# Fitting a minibinder to a strand and helices on a phage protein

How can one small protein satisfy an exposed β-strand, which offers backbone hydrogen bonds, and the neighbouring helices, which mix oily and charged side chains? That is the problem this phage protein poses for a 92-residue minibinder. All structures and outcomes here come from prediction, so they are informed guesses rather than measurements.

Target: MTDDICLHKSNLNSIFKVLSEIVTTGKRYRIKITEWRDLRTIPMNKTWRMWMETTGEWLRARGVVIDIKNGVGEIVLSKPITNEETHEYFVGHWLGRNENGEREETSKMDKARMLYMMEKHEQWCIEKGIPIIIPRNSEYMSLKRKQEE

Starting binder: QNFYNYYLSYKSLEAFLAFIDGDGKEDKESLEKQLKYFYNAVKNGEPLSEEQQAFLDELIEYIEENGITFDDPEIQKFVDEQLKELKERKKQ

Here is the predicted structure of the unmutated complex.
């Protein structure tokens, strides 16, 4: 995959040189020109939340429920799992919980720890056939590439 | 999450995950809750998606293979009906 080139007056000559070299190959090329829009890298937390949406849907399709209990431990409602509950469960599942049963806040998590969690979840999804998507312009993908260099 | 006087229990999810990972014994109570979810959807006229039906078929096969029965007669009847339909689909 090649990145788009942002055409600007300051790089016009450089682009012309590239095109000049390409035409000497004797091959024909198609060029698509569209208005430039700034694209932001998708943060790992946003990619994670997309995965929790996919994982949550996968679980709901399998009848997975969460019990709501009252103060004496009686089940008052069993309901389909939500995406937020999926998020809360799996963060604690991969990274552990403190002595009070609390999981880490992903918004405060350092990048190496979040990458570890996301890699664990990705591998599990692959094993179970859960169709999470990794956006090409995501911070997660970028950091994985750096680890492999 | 404990909000006000109520809190969430993830026991049913944990049982499900142990089941699909092959690491633990099935939890009959959690399995019955999953079956009630499907039963209620069908009873309310909500068609199951192909993905839902495929997983339900897997549950029904597991239930039959392991000789599992349920105390709730409506759930047991639902299981029996699903097993009959599954066997008919396998005959073509």
């Amino acid at each position: 995959m090649t990145d788009d080139i942002c055409l600007h007056k300051s790089n016009l000559n450089s682009i012309f040189k590239v095109l000049s070299e390409i035409v000497t190959t004797g091959k024909r090329y198609r060029i698509k020109i569209t208005e430039w829009r700034d694209l932001r890298t998708i943060p790992m937390n946003k990619t994670w939340r997309m995965w929790m949406e996919t994982t949550g849907e996968w679980l709901r399709a399998r009848g997975v429920v969460i019990d709501i209990k009252n103060g004496v431990g009686e089940i008052v409602l069993s309901k389909p799992i939500t995406n937020e509950e999926t998020h809360e469960y799996f963060v604690g599942h991969w990274l552990g919980r403190n002595e009070n049963g609390e999981r880490e806040e992903t918004s405060k998590m350092d990048k190496a720890r979040m990458l570890y969690m996301m890699e664990k979840h990705e591998q599990w999804c692959i094993e179970k056939g859960i169709p999470i998507i990794i956006p090409r312009n995501s911070e997660y993908m970028s950091l994985k590439r750096k680890q492999e260099e | 999450q404990n909000f006000y006087n109520y809190y969430l229990s993830y026991k049913s999810l944990e049982a499900f995950l142990a089941f699909i990972d092959g690491d633990g014994k099935e939890d009959k109570e959690s399995l019955e809750k999953q079956l009630k979810y499907f039963y209620n959807a069908v009873k309310n006229g909500e068609p199951l998606s192909e993905e839902q039906q495929a997983f339900l078929d897997e549950l029904i096969e597991y239930i039959e293979e392991n000789g599992i029965t349920f105390d709730d007669p409506e759930i047991q009847k639902f299981v029996d009906e699903q097993l009959k339909e599954l066997k008919e689909r396998k005959k073509q």

Mutations always refer to the binder. Each variant is made from the running best, initially the starting design, and compared with it.

## The strand and the helical face

Q: What does F16→L do in helix 1?

A: The variant is a far poorer predicted binder. F16 lies against target W58, L59, R62 and V64, whereas leucine reaches only V64. Hydrogen bonds from binder S12 and Q34 also disappear. This patch probably needs the breadth of an aromatic ring.

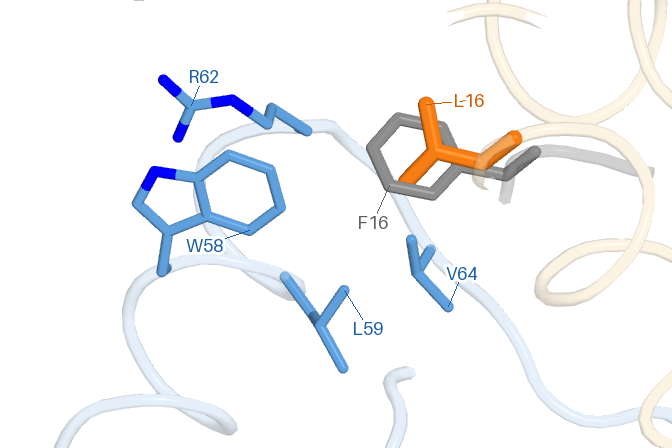
F16→L beside target W58, L59, R62 and V64, with the old side chain gray, the new one orange and target residues blue. The close-ups each come from a single predicted structure, whose polar contacts are dashed; the text goes by what most predictions agree on, which may be fewer bonds.

Q: How do Q1→H at the terminus, Y7→W in the strand, L13→Y in helix 1 and K33→V in helix 2 fare together?

A: They rank far lower, and the complex cannot be placed reliably. Originally Y7 pairs with the backbone of target K69, L13 nestles among target L59, V64 and Y89, and K33 forms a salt bridge with target D67. Crowding or the missing charge could be responsible.

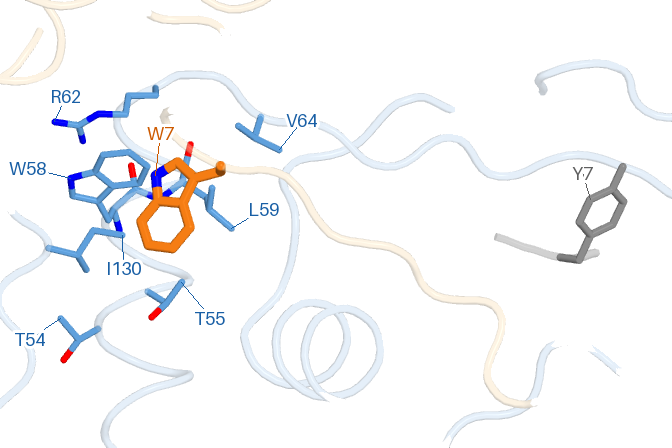
Y7→W, with the variant laid onto the earlier pose, and target W58, L59, R62 and V64.

Q: What follows from Y7→E and S9→R in the strand, with F38→H and F55→Q in helices 2 and 3?

A: This variant scores far below the running best, with no dependable pose. Y7 and S9 normally pair with the target strand, while both phenylalanines rest against target R62. Polar replacements may weaken that packing, but no mutation is tested alone.

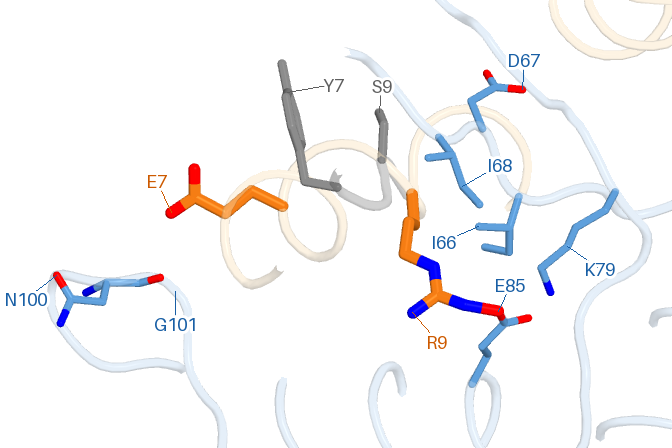
S9→R and Y7→E with target I66, D67, I68 and E85.

Q: What about L8→H in the strand, D21→N in helix 1, E26→L in a loop and Q34→M in helix 2?

A: The modelled interaction gets stronger, and all four mutations enter the running best. H8 preserves leucine's contacts with target I66, I68 and E85 and adds a hydrogen bond to that glutamate, suiting a partly oily, partly polar site.

N21 trades a salt bridge with target K128 for a hydrogen bond and loses its bond to target W124. M34 gives up a bond to the backbone of target R62, and L26 makes no lasting contact. H8 is a plausible contributor, though the credit belongs to the set.

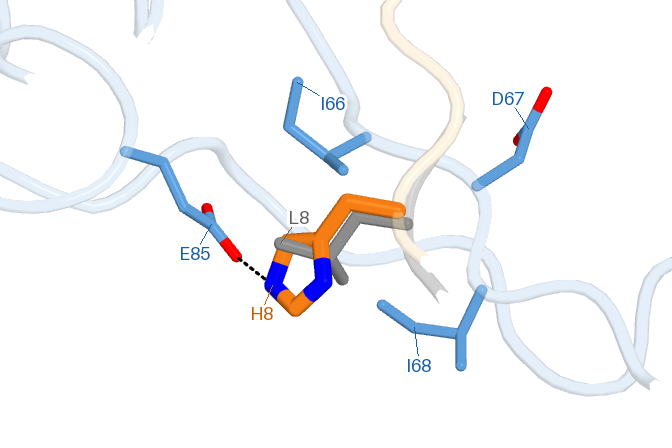
L8→H beside target I66, D67, I68 and E85.

Q: How does Y10→W, just after the strand, work with L13→F, K33→A and M34→Q?

A: The combination ranks lower. W10 still meets target I66, E85 and Y89, F13 additionally reaches target I66 and I81, and Q34 bonds to the target backbone. However, A33 loses the salt bridge to target D67, and binder F16 leaves target W58. These losses may outweigh the additions.

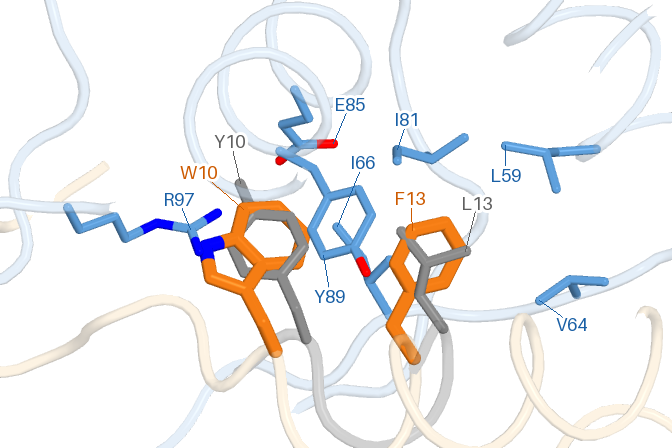
L13→F and Y10→W among target L59, V64, I66, I81, E85 and Y89.

## The N-terminal loop and the strand's surroundings

Q: Does N5→F matter in the N-terminal loop?

A: The ranking is essentially unchanged, so N5 stays. The backbone hydrogen bond to target G71 survives, as it needs no particular side chain. The ring's added contact with that glycine brings no evident benefit.

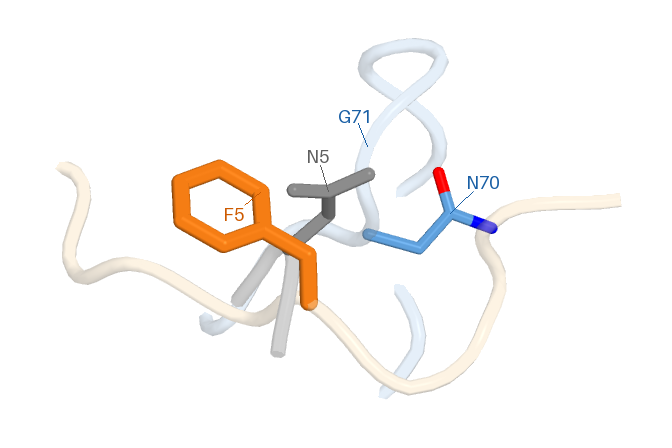
N5→F near target N70 and G71.

Q: What happens with K33→L alone?

A: The modelled interaction gets weaker. Lysine lies against target V65 and pairs its charge with target D67; leucine only grazes them. Binder N5 also loses its bond to target G71. The missing salt bridge is a likely cause.

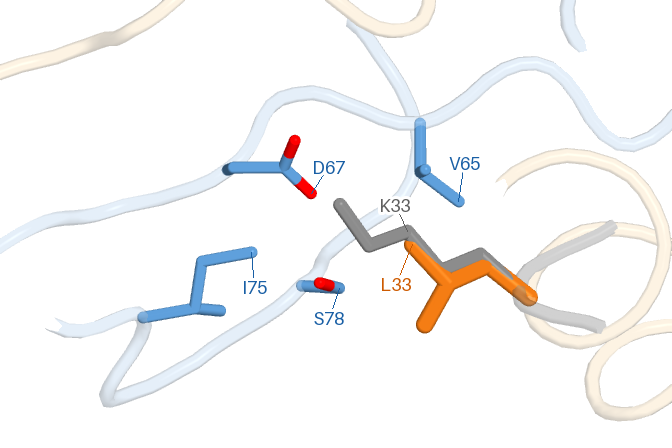
K33→L beside target V65, D67, I75 and S78.

Q: How do N5→D, Y6→H, S9→N and Y10→K, in and around the strand, compare?

A: They make a much poorer predicted binder. N9 maintains the strand pairing, but D5 and H6 lose hold of the target, including Y6's contacts with target I68, N70 and V76. K10 abandons tyrosine's packing and sits near target R97, where like charges probably repel.

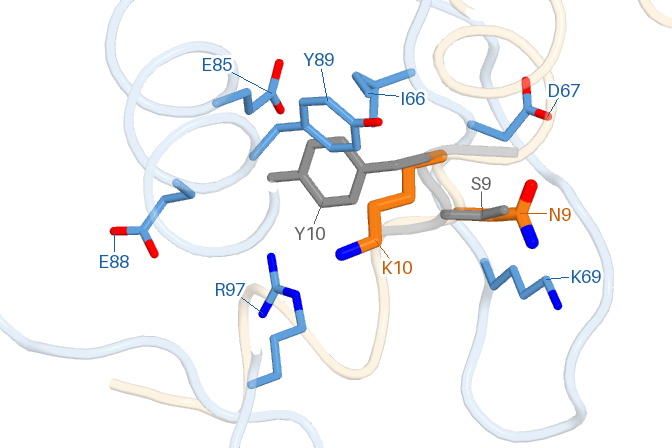
Y10→K and S9→N with target I66, D67, K69, E85, Y89 and R97.

Q: What is the effect of Y7→P, S9→L, L13→E and F55→W?

A: The variant ranks far lower, and its placement is uncertain. Proline lacks the backbone NH used in strand pairing, here with target K69, and glutamate brings charge to L13's oily site. Either could be disruptive, as could the bulkier L9 or W55.

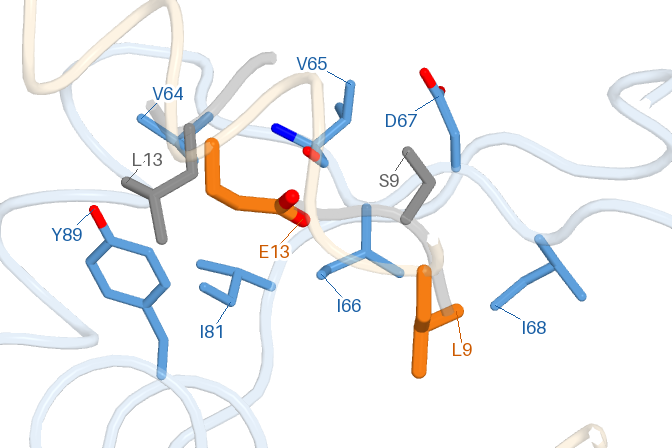
L13→E and S9→L with target V64, I66, D67, I68 and Y89.

Q: Where do H8→L, S9→L, N21→D and K33→R land?

A: They score well below the running best. D21 and R33 form salt bridges with target K128 and D67, but the strand sits differently. L8 now touches target K69, while L9 takes over target I66 and I68. The hydrogen bonds from binder positions 5, 8 and 9 vanish. Since the starting design pairs its strand with L8 present, L9 is the likelier cause of the shift.

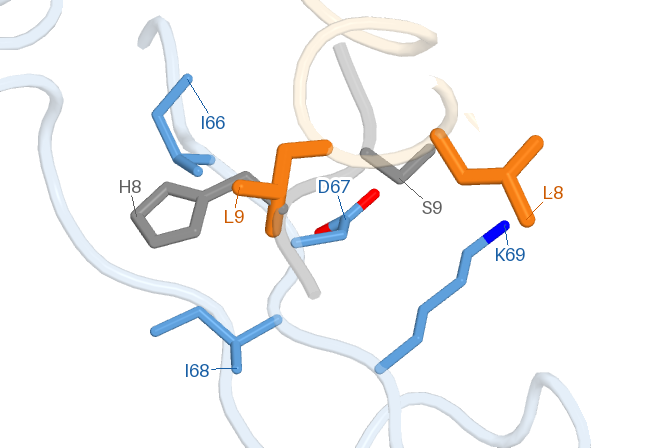
H8→L and S9→L, with the old binder laid onto the new pose, beside target I66, D67, I68 and K69.

Q: And Y7→F, S9→L, Y10→F and K33→R?

A: This is a far poorer predicted binder, lacking a trustworthy pose. The aromatic swaps merely remove hydroxyls, and arginine preserves the positive charge. Suspicion again falls on replacing the small S9 beside target D67 and K69, although that mutation is not isolated.

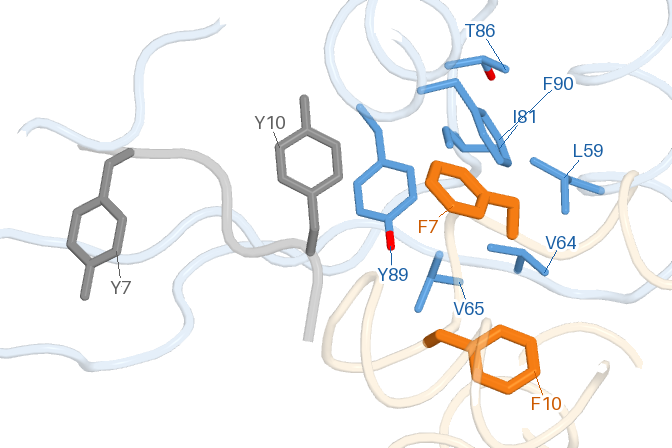
Y7→F and Y10→F, with the variant laid onto the earlier pose, and target L59, V64, I81 and Y89.

## Helix 1 and the flanking loops

Q: What comes of I20→L and N21→D in helix 1, with M34→Q and the binder's own E85→K in helix 4?

A: The variant ranks lower. L20 keeps target W58 and a backbone hydrogen bond to target K128, but no longer packs against that lysine. D21 regains its salt bridge, Q34 regains its bond to target R62, and K85 makes no lasting contact. Isoleucine's shape or methionine's oily chain may matter, but these contacts cannot settle it.

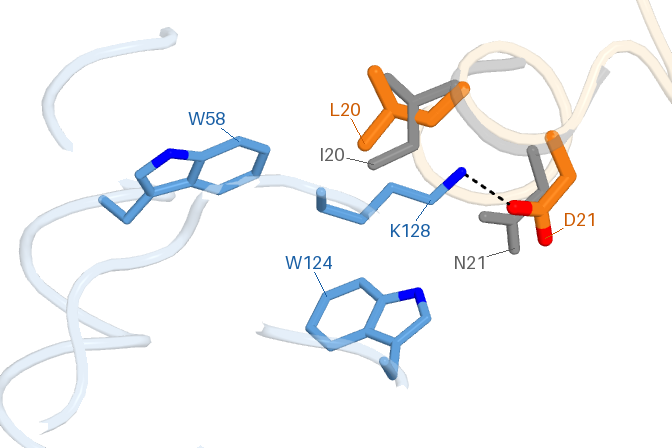
I20→L and N21→D beside target W58, W124 and K128.

Q: What does S12→V do near the start of helix 1?

A: It gives a better predicted binder and joins the running best. Serine by now only brushes target V65 and D67, whereas valine settles against V65, plausibly shielding its oily surface from water. Binder M34 also closes onto target G63, and binder Q52 bonds to the backbone of target A61.

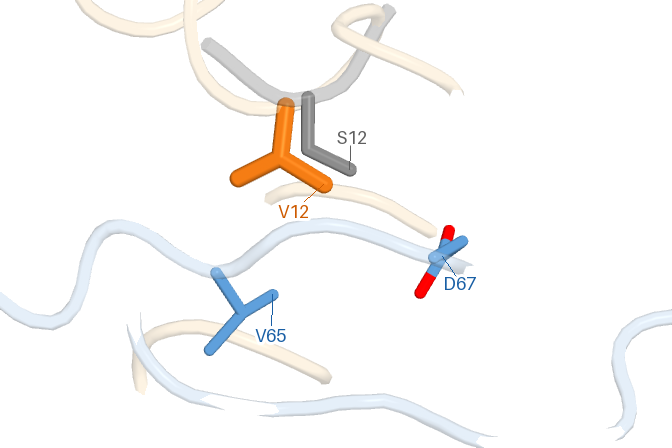
S12→V beside target V65 and D67.

Q: How do the loop mutations N2→I, N5→G and Y10→F fare with Y39→L in helix 2?

A: They rank about level and are not kept. G5 retains the backbone bond to target G71, and F10 still covers target I66, E85 and Y89, suggesting that the hydroxyl is dispensable. Neither I2 nor L39 engages the target steadily.

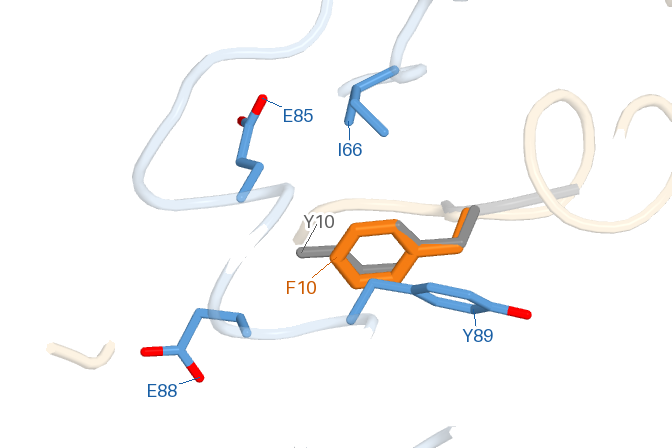
Y10→F among target I66, E85, E88 and Y89.

Q: What does N21→D do by itself?

A: The modelled interaction is about as strong, and N21 remains. A salt bridge replaces the hydrogen bond to target K128, so either seems adequate. The earlier gain therefore probably owes little to D21→N.

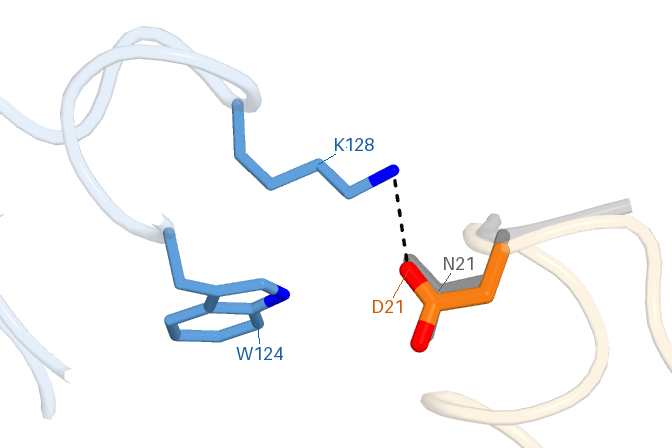
N21→D near target W124 and K128.

Q: What about L13→I, N21→F and K33→R, with E51→D in helix 3?

A: The variant scores far below the running best. I13 loses target L59, and binder Y10 loses target E85. F21 exchanges its hydrogen bond for packing on target W124 and K128. R33 holds the salt bridge to target D67 but loses lysine's packing, while position 51 still only skims target R62. Several poorer fits may add up.

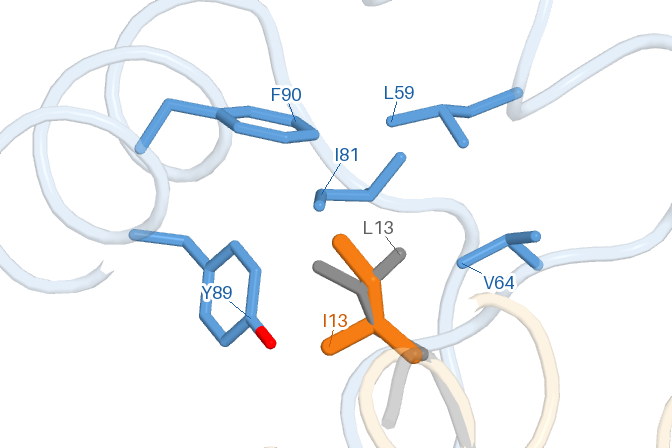
L13→I among target L59, V64, I81, Y89 and F90.

Q: How do Y7→N and F16→Y behave with G24→A in a loop and A41→I in helix 2?

A: The ranking hardly moves, and the running best stands. N7 keeps the backbone bond to target K69. Y16 holds target W58 and R62 but releases L59 and V64, supporting the idea that the ring is what counts. A24 and I41 make no steady contact. Binder N5 and Y6 lose contacts, perhaps offset by gains at binder Y37 and F38.

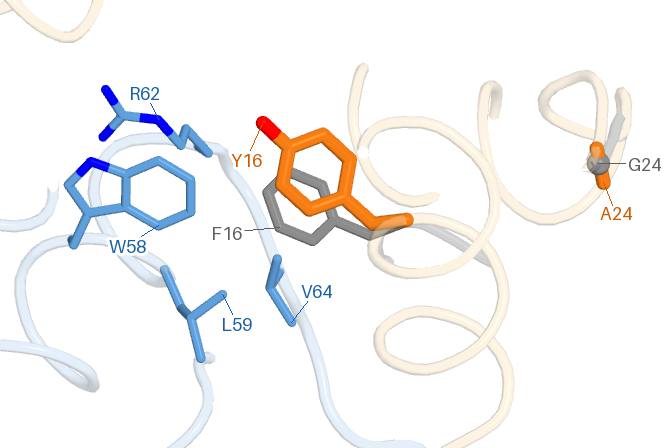
F16→Y and G24→A with target W58, L59, R62 and V64.

Q: Does F3→M matter in the N-terminal loop?

A: It scores about the same, so F3 stays. Phenylalanine just brushes target N70, and methionine does little more at target N70 and G71.

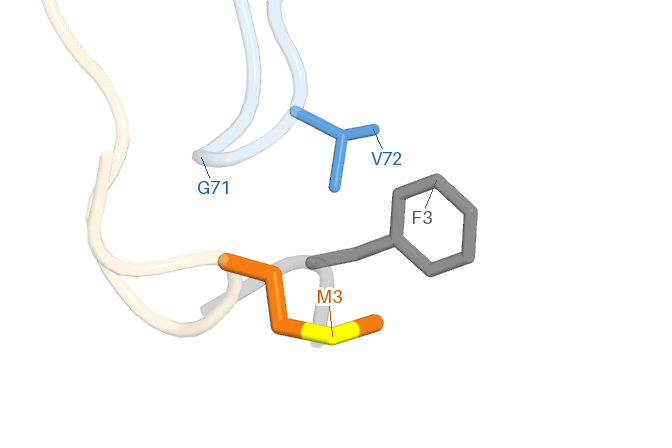
F3→M, with the old binder laid onto the new pose, near target G71 and V72.

## The whole interface

The best design carries L8→H, S12→V, D21→N, E26→L and Q34→M. It ranks far above the start, with a confidently predicted interface.

Best design: QNFYNYYHSYKVLEAFLAFINGDGKLDKESLEKMLKYFYNAVKNGEPLSEEQQAFLDELIEYIEENGITFDDPEIQKFVDEQLKELKERKKQ

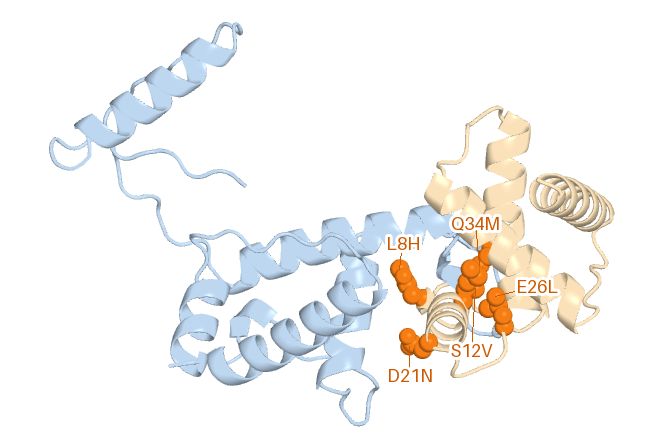
The final complex, with the target pale blue, the binder pale orange and side chains that differ from the start as orange spheres.

The predictions favor a binder strand whose positions 7 and 9 pair with the backbone of target K69 and D67. They favor histidine at 8 near target E85, a small serine at 9 and an aromatic ring at 10.

Along helix 1, they favor valine at 12 against target V65 and an aromatic ring at 16 against target W58 and R62. The best design also keeps L13, L17 and I20 on the oily face of the target helices, while position 21 accepts asparagine or aspartate near target K128. In helix 2, lysine at 33 is preferred opposite target D67. Binder M34, Y37, F38, Q52 and F55 cover the stretch from target A61 to G63.

The clearest changes to avoid are leucine at 16 and an uncharged leucine at 33. Larger residues at 9, lysine at 10 and any replacement of L13 also accompany poorer predictions, though always alongside other mutations.